# Editing a minibinder against a Corynebacterium Nudix hydrolase domain-containing protein

The target is a Nudix hydrolase domain-containing protein from Corynebacterium.

Target sequence: MADLYRTLSSDLLVDAPILALRRDRISTATGEATREVVEHFGAAAVAAVRGGGDNREVLLIRQYRRPVGRYLWELPAGILDLVGEDPLTGAQRELAEEAGVAASTWHLLGDIATSPGTSEEICRIFLAEDVRPLTAQESDALPEAEGEEADMTHRWVPVAEAVDMVRRGEVENSIAVAGLLHLAVGTRREVTEPFAKTSALSDRRSVGQEPGTDMKHVR

Starting binder sequence: GVEGIEKTTTIAFPNQDGTTNYLFVFEDENGKKLPQTTSAPSTITDEELAALAEEKARYVKALKDQ

Predicted structure:
Amino acid sequence: MADLYRTLSSDLLVDAPILALRRDRISTATGEATREVVEHFGAAAVAAVRGGGDNREVLLIRQYRRPVGRYLWELPAGILDLVGEDPLTGAQRELAEEAGVAASTWHLLGDIATSPGTSEEICRIFLAEDVRPLTAQESDALPEAEGEEADMTHRWVPVAEAVDMVRRGEVENSIAVAGLLHLAVGTRREVTEPFAKTSALSDRRSVGQEPGTDMKHVR
Amino acid sequence: GVEGIEKTTTIAFPNQDGTTNYLFVFEDENGKKLPQTTSAPSTITDEELAALAEEKARYVKALKDQ
């Protein structure tokens, strides 16, 4: 049978460095509807874990988030803004940039649609283990933190304490809540599972671009 | 070397599947950092890796010069 939710028309209203806004007209079971959609590159996040047994610690960062106007406890995370960059590569890069560490053992915790009422954003959340600090040479090569990331701090937190922070509502970031609860229940999926991400922004900005190109500046 | 690229730093992220993800960070003459990522078999030789990094540096320099 015909697809119930067809795109009838689509207009790009805003095209900014890290997001776009489009307006779709779609068919529905009860007729045509208008839907504004925030386009997004997608994201990767990392529950980085060190230590073993009851002494396991997970890395949390604390960052100011302008849309909510306050600091949030979060997992290291970033947008997938390089052409052709798979989410694992993105996660490795973001962990190095935001937290100054690398890891050699990776599992999938899960994929989440972070705000599906308005945004196409899907975030892949990883478990990273066997963590080491970056060398001074590695750290010096990475971009300096800017804006909100310059004011960002981090803290290794016992996993049980991090879960208690979620239970008390002290962790509010949806990616962090989901990642910490997956960690607590022992989720351990394979990083090779297909990432069912739809990203109109990435599709549009990657046209004619070589792998590795920074899509934030492609229009 | 590639003209206009003054420094290259390579960060390796080994994977469990026999591949390694590389982040190359090139610096131009003004100190601007130009990252490029790629994947290669973990068995890549030092010579092959250097050639791959140089190929990416030429690409980045060509884009910058446009």

All structures and binding outcomes here are a model's predictions, not laboratory measurements.

Round 1. The edit is asparagine 21 to serine, in the binder's second strand, where Asn21 hydrogen bonds to target Thr89 and Gln92. The variant ranks about the same, so the starting design remains the parent sequence. Ser21 keeps both partners, which suggests that a shorter polar side chain can do the same job.

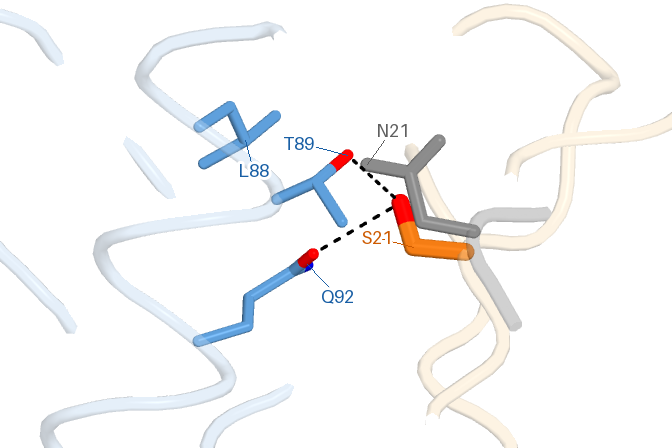
Asparagine 21 to serine, with the old side chain in gray, the new one in orange, and target Leu88, Thr89 and Gln92 in blue. Here and below, any dashes link polar atoms that lie close in one sampled model; some don't hold up in repeat predictions, and the text doesn't count them.

Round 2. The edits are threonine 8 to leucine, asparagine 21 to serine, proline 35 to methionine and tyrosine 59 to leucine. First-strand Thr8 has no stable target contact, third-strand Pro35 grazes target Gly212, and helical Tyr59 hydrogen bonds to target Thr213 and the Glu210 backbone. The combination is predicted to bind better and becomes the parent sequence. Met35 lies against target Arg93, Glu97 and Pro143, Leu59 meets target Gly212, and Leu8 remains unengaged. Methionine's reach may help, but its contribution is not isolated.

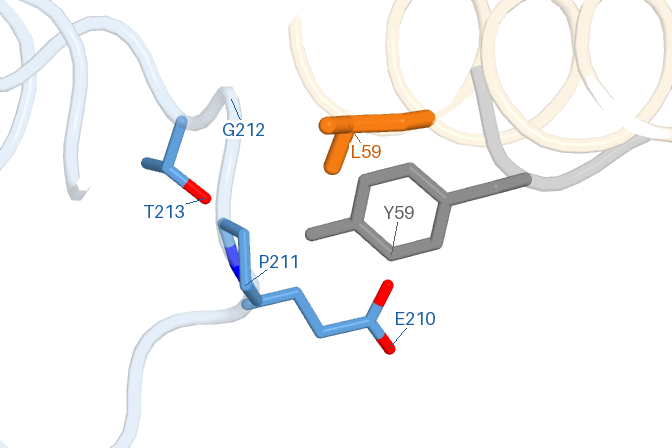
Tyrosine 59 to leucine, beside target Glu210, Pro211, Gly212 and Thr213.

Round 3. This round combines glutamine 16 to phenylalanine, leucine 23 to phenylalanine, serine 39 to threonine and leucine 59 to isoleucine. Loop residue Gln16 brushes target Thr105 and Trp106, Leu23 rests on target Arg93, Ser39 hydrogen bonds to target Thr89, and Leu59 touches target Gly212. The variant ranks far lower and is dropped. The model cannot place it reliably, so contacts cannot identify the responsible edit.

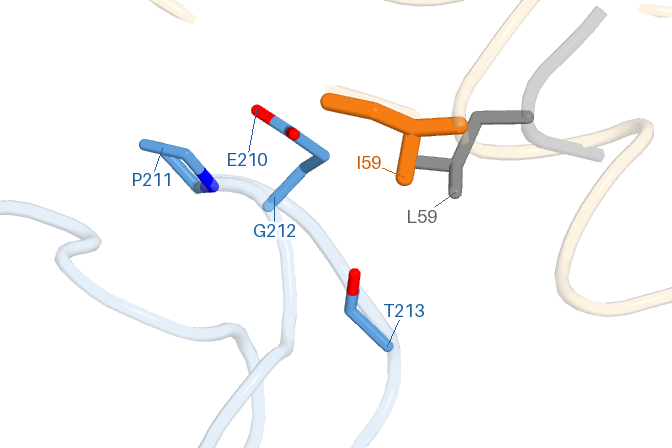
Leucine 59 to isoleucine, near target Glu210 through Thr213.

Round 4. The binder's strands receive isoleucine 11 to phenylalanine, valine 25 to isoleucine, glutamine 36 to alanine and threonine 37 to valine. Ile11 contacts target Glu138 and Leu142, Val25 just reaches target Ala141, and Gln36 and Thr37 hydrogen bond to the target's Gly212 backbone and Glu85, respectively. These edits are predicted to weaken binding greatly, and none is kept. No dependable complex emerges, with lost hydrogen bonds and crowding both possible causes.

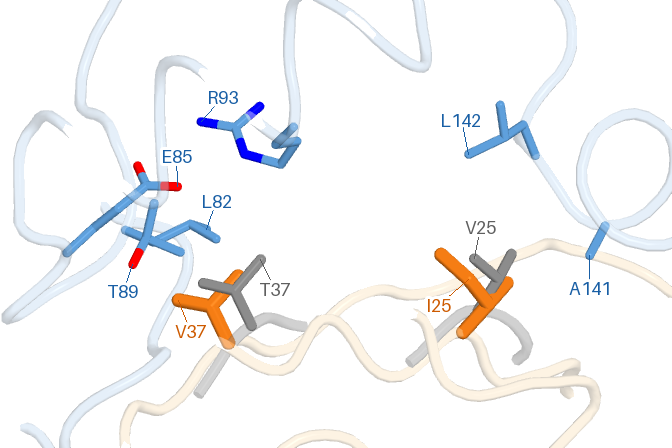
Threonine 37 to valine and valine 25 to isoleucine, with target Glu85, Thr89, Ala141 and Leu142.

Round 5. Glutamine 16 to serine shortens the binder loop residue that skims target Thr105 and Trp106. By the model, this variant is less likely to bind, so Gln16 stays. Ser16 hydrogen bonds to the backbone of target Ser104, while binder Ser21 loses its hold on target Thr89. The new loop attachment may shift the binder away from a more useful contact.

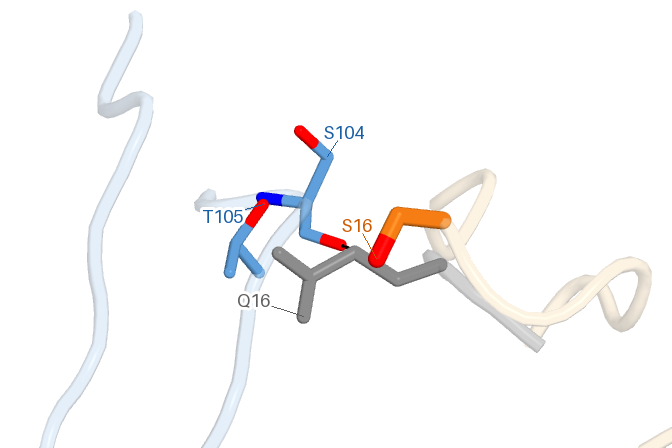
Glutamine 16 to serine near target Ser104 and Thr105, with the old binder overlaid on the new pose.

Round 6. Methionine 35 to tyrosine replaces the binder side chain spanning target Arg93, Glu97 and Pro143. The edit is predicted to diminish binding and is discarded. Of those partners, Tyr35 retains only Pro143, and binder Lys56 loses its hydrogen bond to the target's Pro211 backbone. A flexible chain probably follows this surface better than a rigid ring.

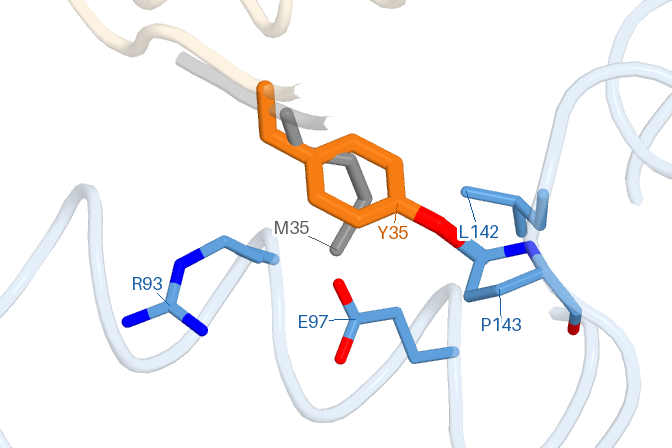
Methionine 35 to tyrosine, among target Arg93, Glu97, Leu142 and Pro143.

Round 7. Isoleucine 11 to threonine alters the first-strand residue lying against target Glu138 and Leu142. The variant is predicted to bind worse, leaving the parent sequence unchanged. Thr11 touches only Glu138 on the target. Being smaller and more polar, it likely covers this patch less well.

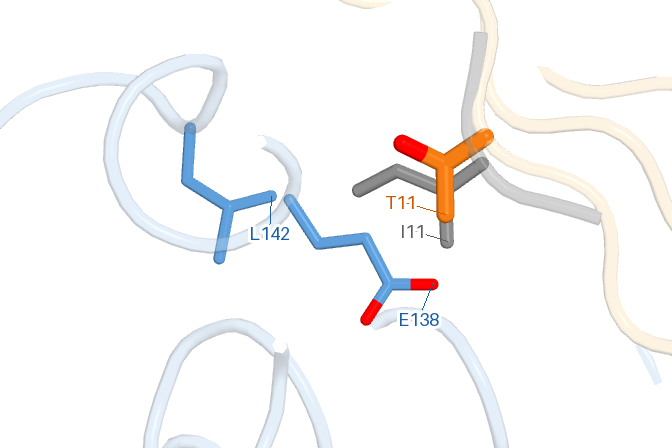
Isoleucine 11 to threonine, beside target Glu138 and Leu142.

Round 8. Valine 25 to leucine lengthens a second-strand residue in marginal contact with target Ala141. This is predicted to strengthen binding, and the edit carries forward. Leu25 sits against target Ala141 and Leu142, and binder Leu8 now reaches that alanine too, although binder Ile11 loses target Leu142. The added length plausibly fills a nonpolar gap.

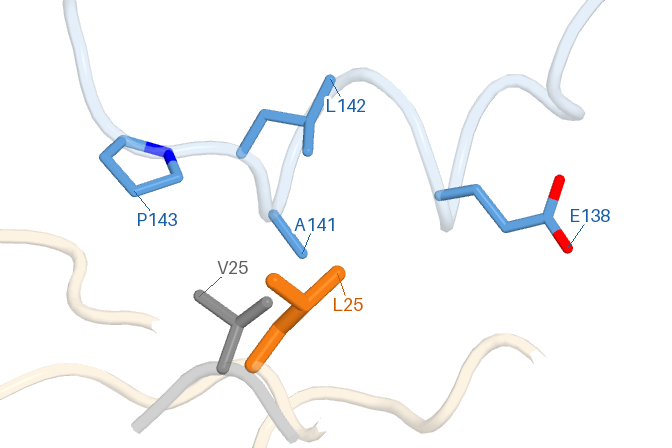
Valine 25 to leucine, with target Glu138, Ala141, Leu142 and Pro143.

Round 9. The edit is lysine 33 to tryptophan, in the third strand. Lys33 runs along target Asp140 through Pro143 and hydrogen bonds to the Asp140 backbone. The model finds the variant far less likely to bind, and Lys33 is retained. No trustworthy pose is available, but a bulky ring may be unable to replace lysine's slender chain and terminal amine.

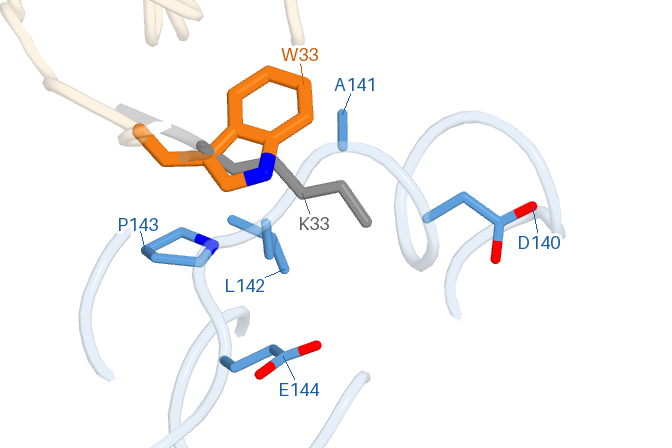
Lysine 33 to tryptophan, alongside target Asp140 through Glu144.

Round 10. Threonine 9 to valine comes with leucine 25 to isoleucine. First-strand Thr9 touches target Gln137, while Leu25 covers target Ala141 and Leu142. The pair ranks higher and enters the parent sequence. Val9 contacts target Gln137, Glu138 and Ala141, and Ile25 keeps leucine's partners. Swapping a hydroxyl for a methyl may improve the fit against this target helix, though either edit could supply the gain.

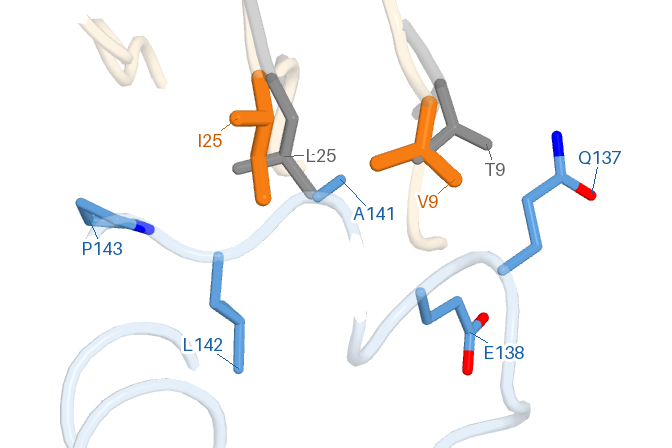
Threonine 9 to valine and leucine 25 to isoleucine, facing target Gln137, Glu138, Ala141 and Leu142.

Round 11. The edits are asparagine 15 to histidine and isoleucine 25 to leucine. First-strand Asn15 hydrogen bonds to target Gln92, and Ile25 rests on target Ala141 and Leu142. The result is predicted to bind worse and is set aside. His15 trades the hydrogen bond for contact with target Leu88, and binder Ser39 loses its bond to target Thr89. Since Leu25 keeps the same partners, these polar losses are a plausible cause, but the return to leucine may also matter.

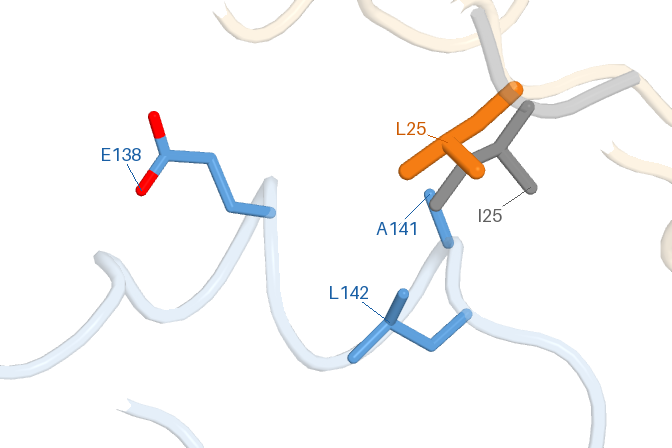
Isoleucine 25 to leucine, near target Glu138, Ala141 and Leu142.

Round 12. Isoleucine 25 to alanine is paired with threonine 37 to tyrosine. Ile25 covers target Ala141 and Leu142, while Thr37 hydrogen bonds to target Glu85 and touches Thr89 and Arg93 nearby. The edits are predicted to diminish binding sharply, and both are dropped. Ala25 no longer reaches target Leu142, and Tyr37 gains target Leu82 but loses Glu85. Thinner nonpolar packing and the missing hydrogen bond could each contribute.

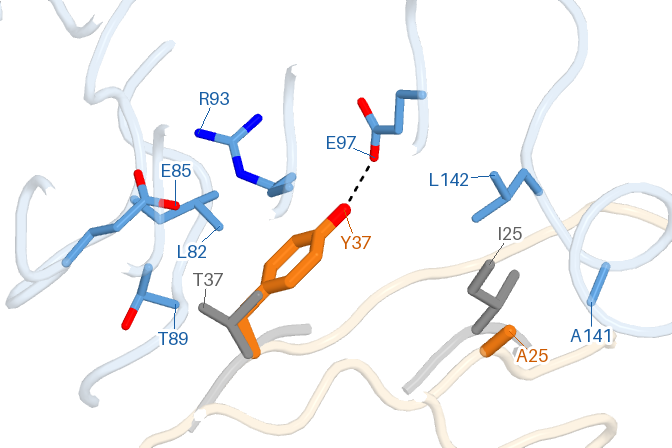
Threonine 37 to tyrosine and isoleucine 25 to alanine, with target Leu82, Glu85, Arg93, Ala141 and Leu142.

Round 13. This round tries phenylalanine 13 to serine and methionine 35 to aspartate. First-strand Phe13 leans on target Gln92 and Ala102, and Met35 on target Arg93, Glu97 and Pro143. The variant ranks far lower than the parent sequence, which stands. Its placement is uncertain, but both edits remove nonpolar surface, and aspartate might also repel target Glu97.

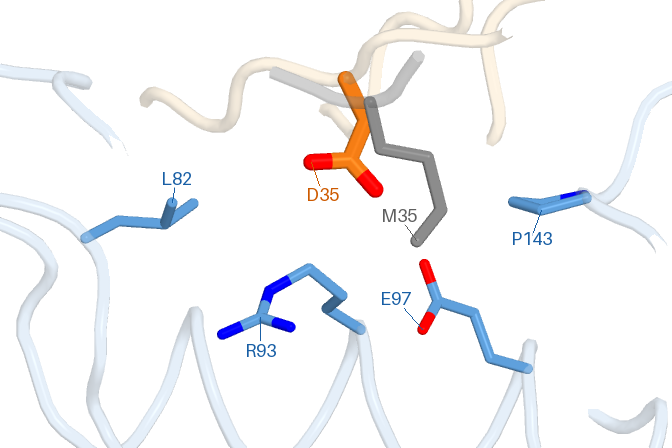
Methionine 35 to aspartate, among target Leu82, Arg93, Glu97 and Pro143.

Round 14. Serine 39 to lysine changes a third-strand residue that hydrogen bonds to target Thr89. The edit is predicted to boost binding and is kept. Lys39 instead forms a salt bridge with Asp86 in a target loop. Pairing opposite charges appears to be worth more here than the hydrogen bond it replaces.

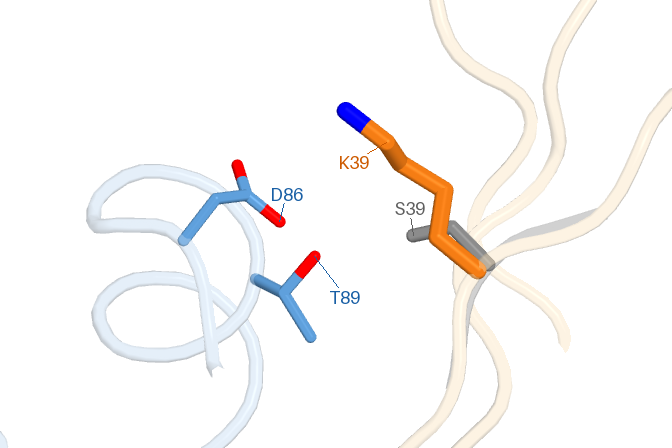
Serine 39 to lysine, beside target Asp86 and Thr89.

Round 15. Isoleucine 11 to arginine puts a positive charge where Ile11 lies against target Glu138. The variant is predicted to bind far worse, so Ile11 stays. The model settles on no reliable arrangement. Together with the threonine result, this suggests that the position needs a medium-sized nonpolar side chain despite its acidic neighbor.

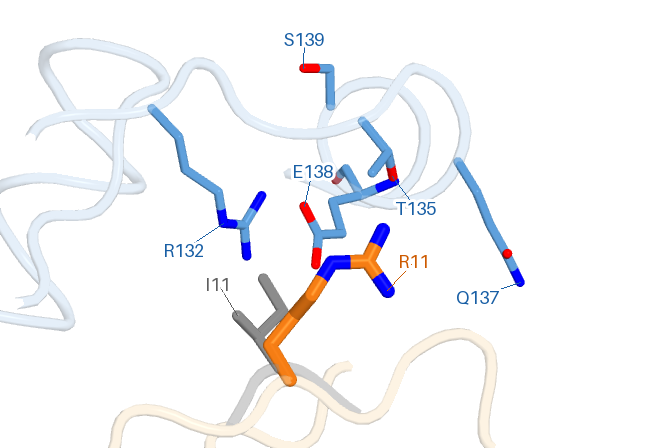
Isoleucine 11 to arginine, overlaid on the parent's pose near target Arg132, Gln137 and Glu138.

The best design comes from round 14 and ranks far higher than the start, with a confidently predicted interface. It carries Leu8, Val9, Ser21, Ile25, Met35, Lys39 and Leu59.

Final binder sequence: GVEGIEKLVTIAFPNQDGTTSYLFIFEDENGKKLMQTTKAPSTITDEELAALAEEKARLVKALKDQ

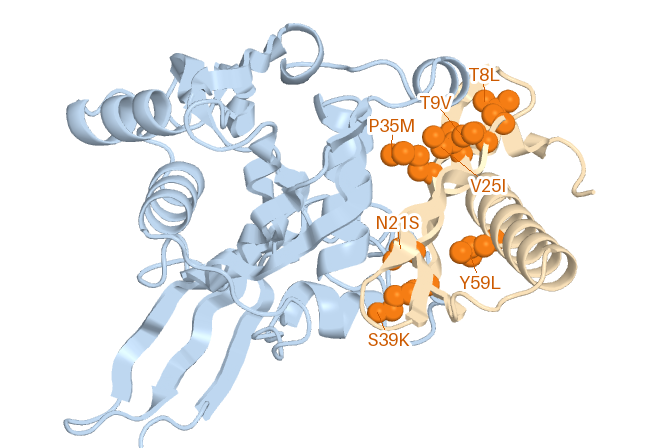
The final complex, with the target in pale blue, the binder in pale orange, and side chains that differ from the start as orange spheres.

Against target Gln137 through Leu142, the predictions favor branched nonpolar binder residues: isoleucine at 11, leucine or isoleucine at 25 and, less certainly, valine at 9. They also favor long, flexible side chains beside target Pro143, with Lys33 reaching the target's Asp140 backbone and Met35 reaching its Arg93 and Glu97.

Around target Glu85 through Gln92, the preferred chemistry is polar: asparagine at 15, serine or asparagine at 21 and threonine at 37 for hydrogen bonds, and lysine at 39 opposite target Asp86. Binder Phe13, Leu23, Leu59 and Leu63 add packing, though their separate contributions are untested.

The predictions argue against threonine or arginine at 11, serine at 16, and large rings at 33 or 35. Shrinking positions 13 or 25 and replacing Asn15 or Thr37 also look unfavorable, but that evidence comes only from combined edits.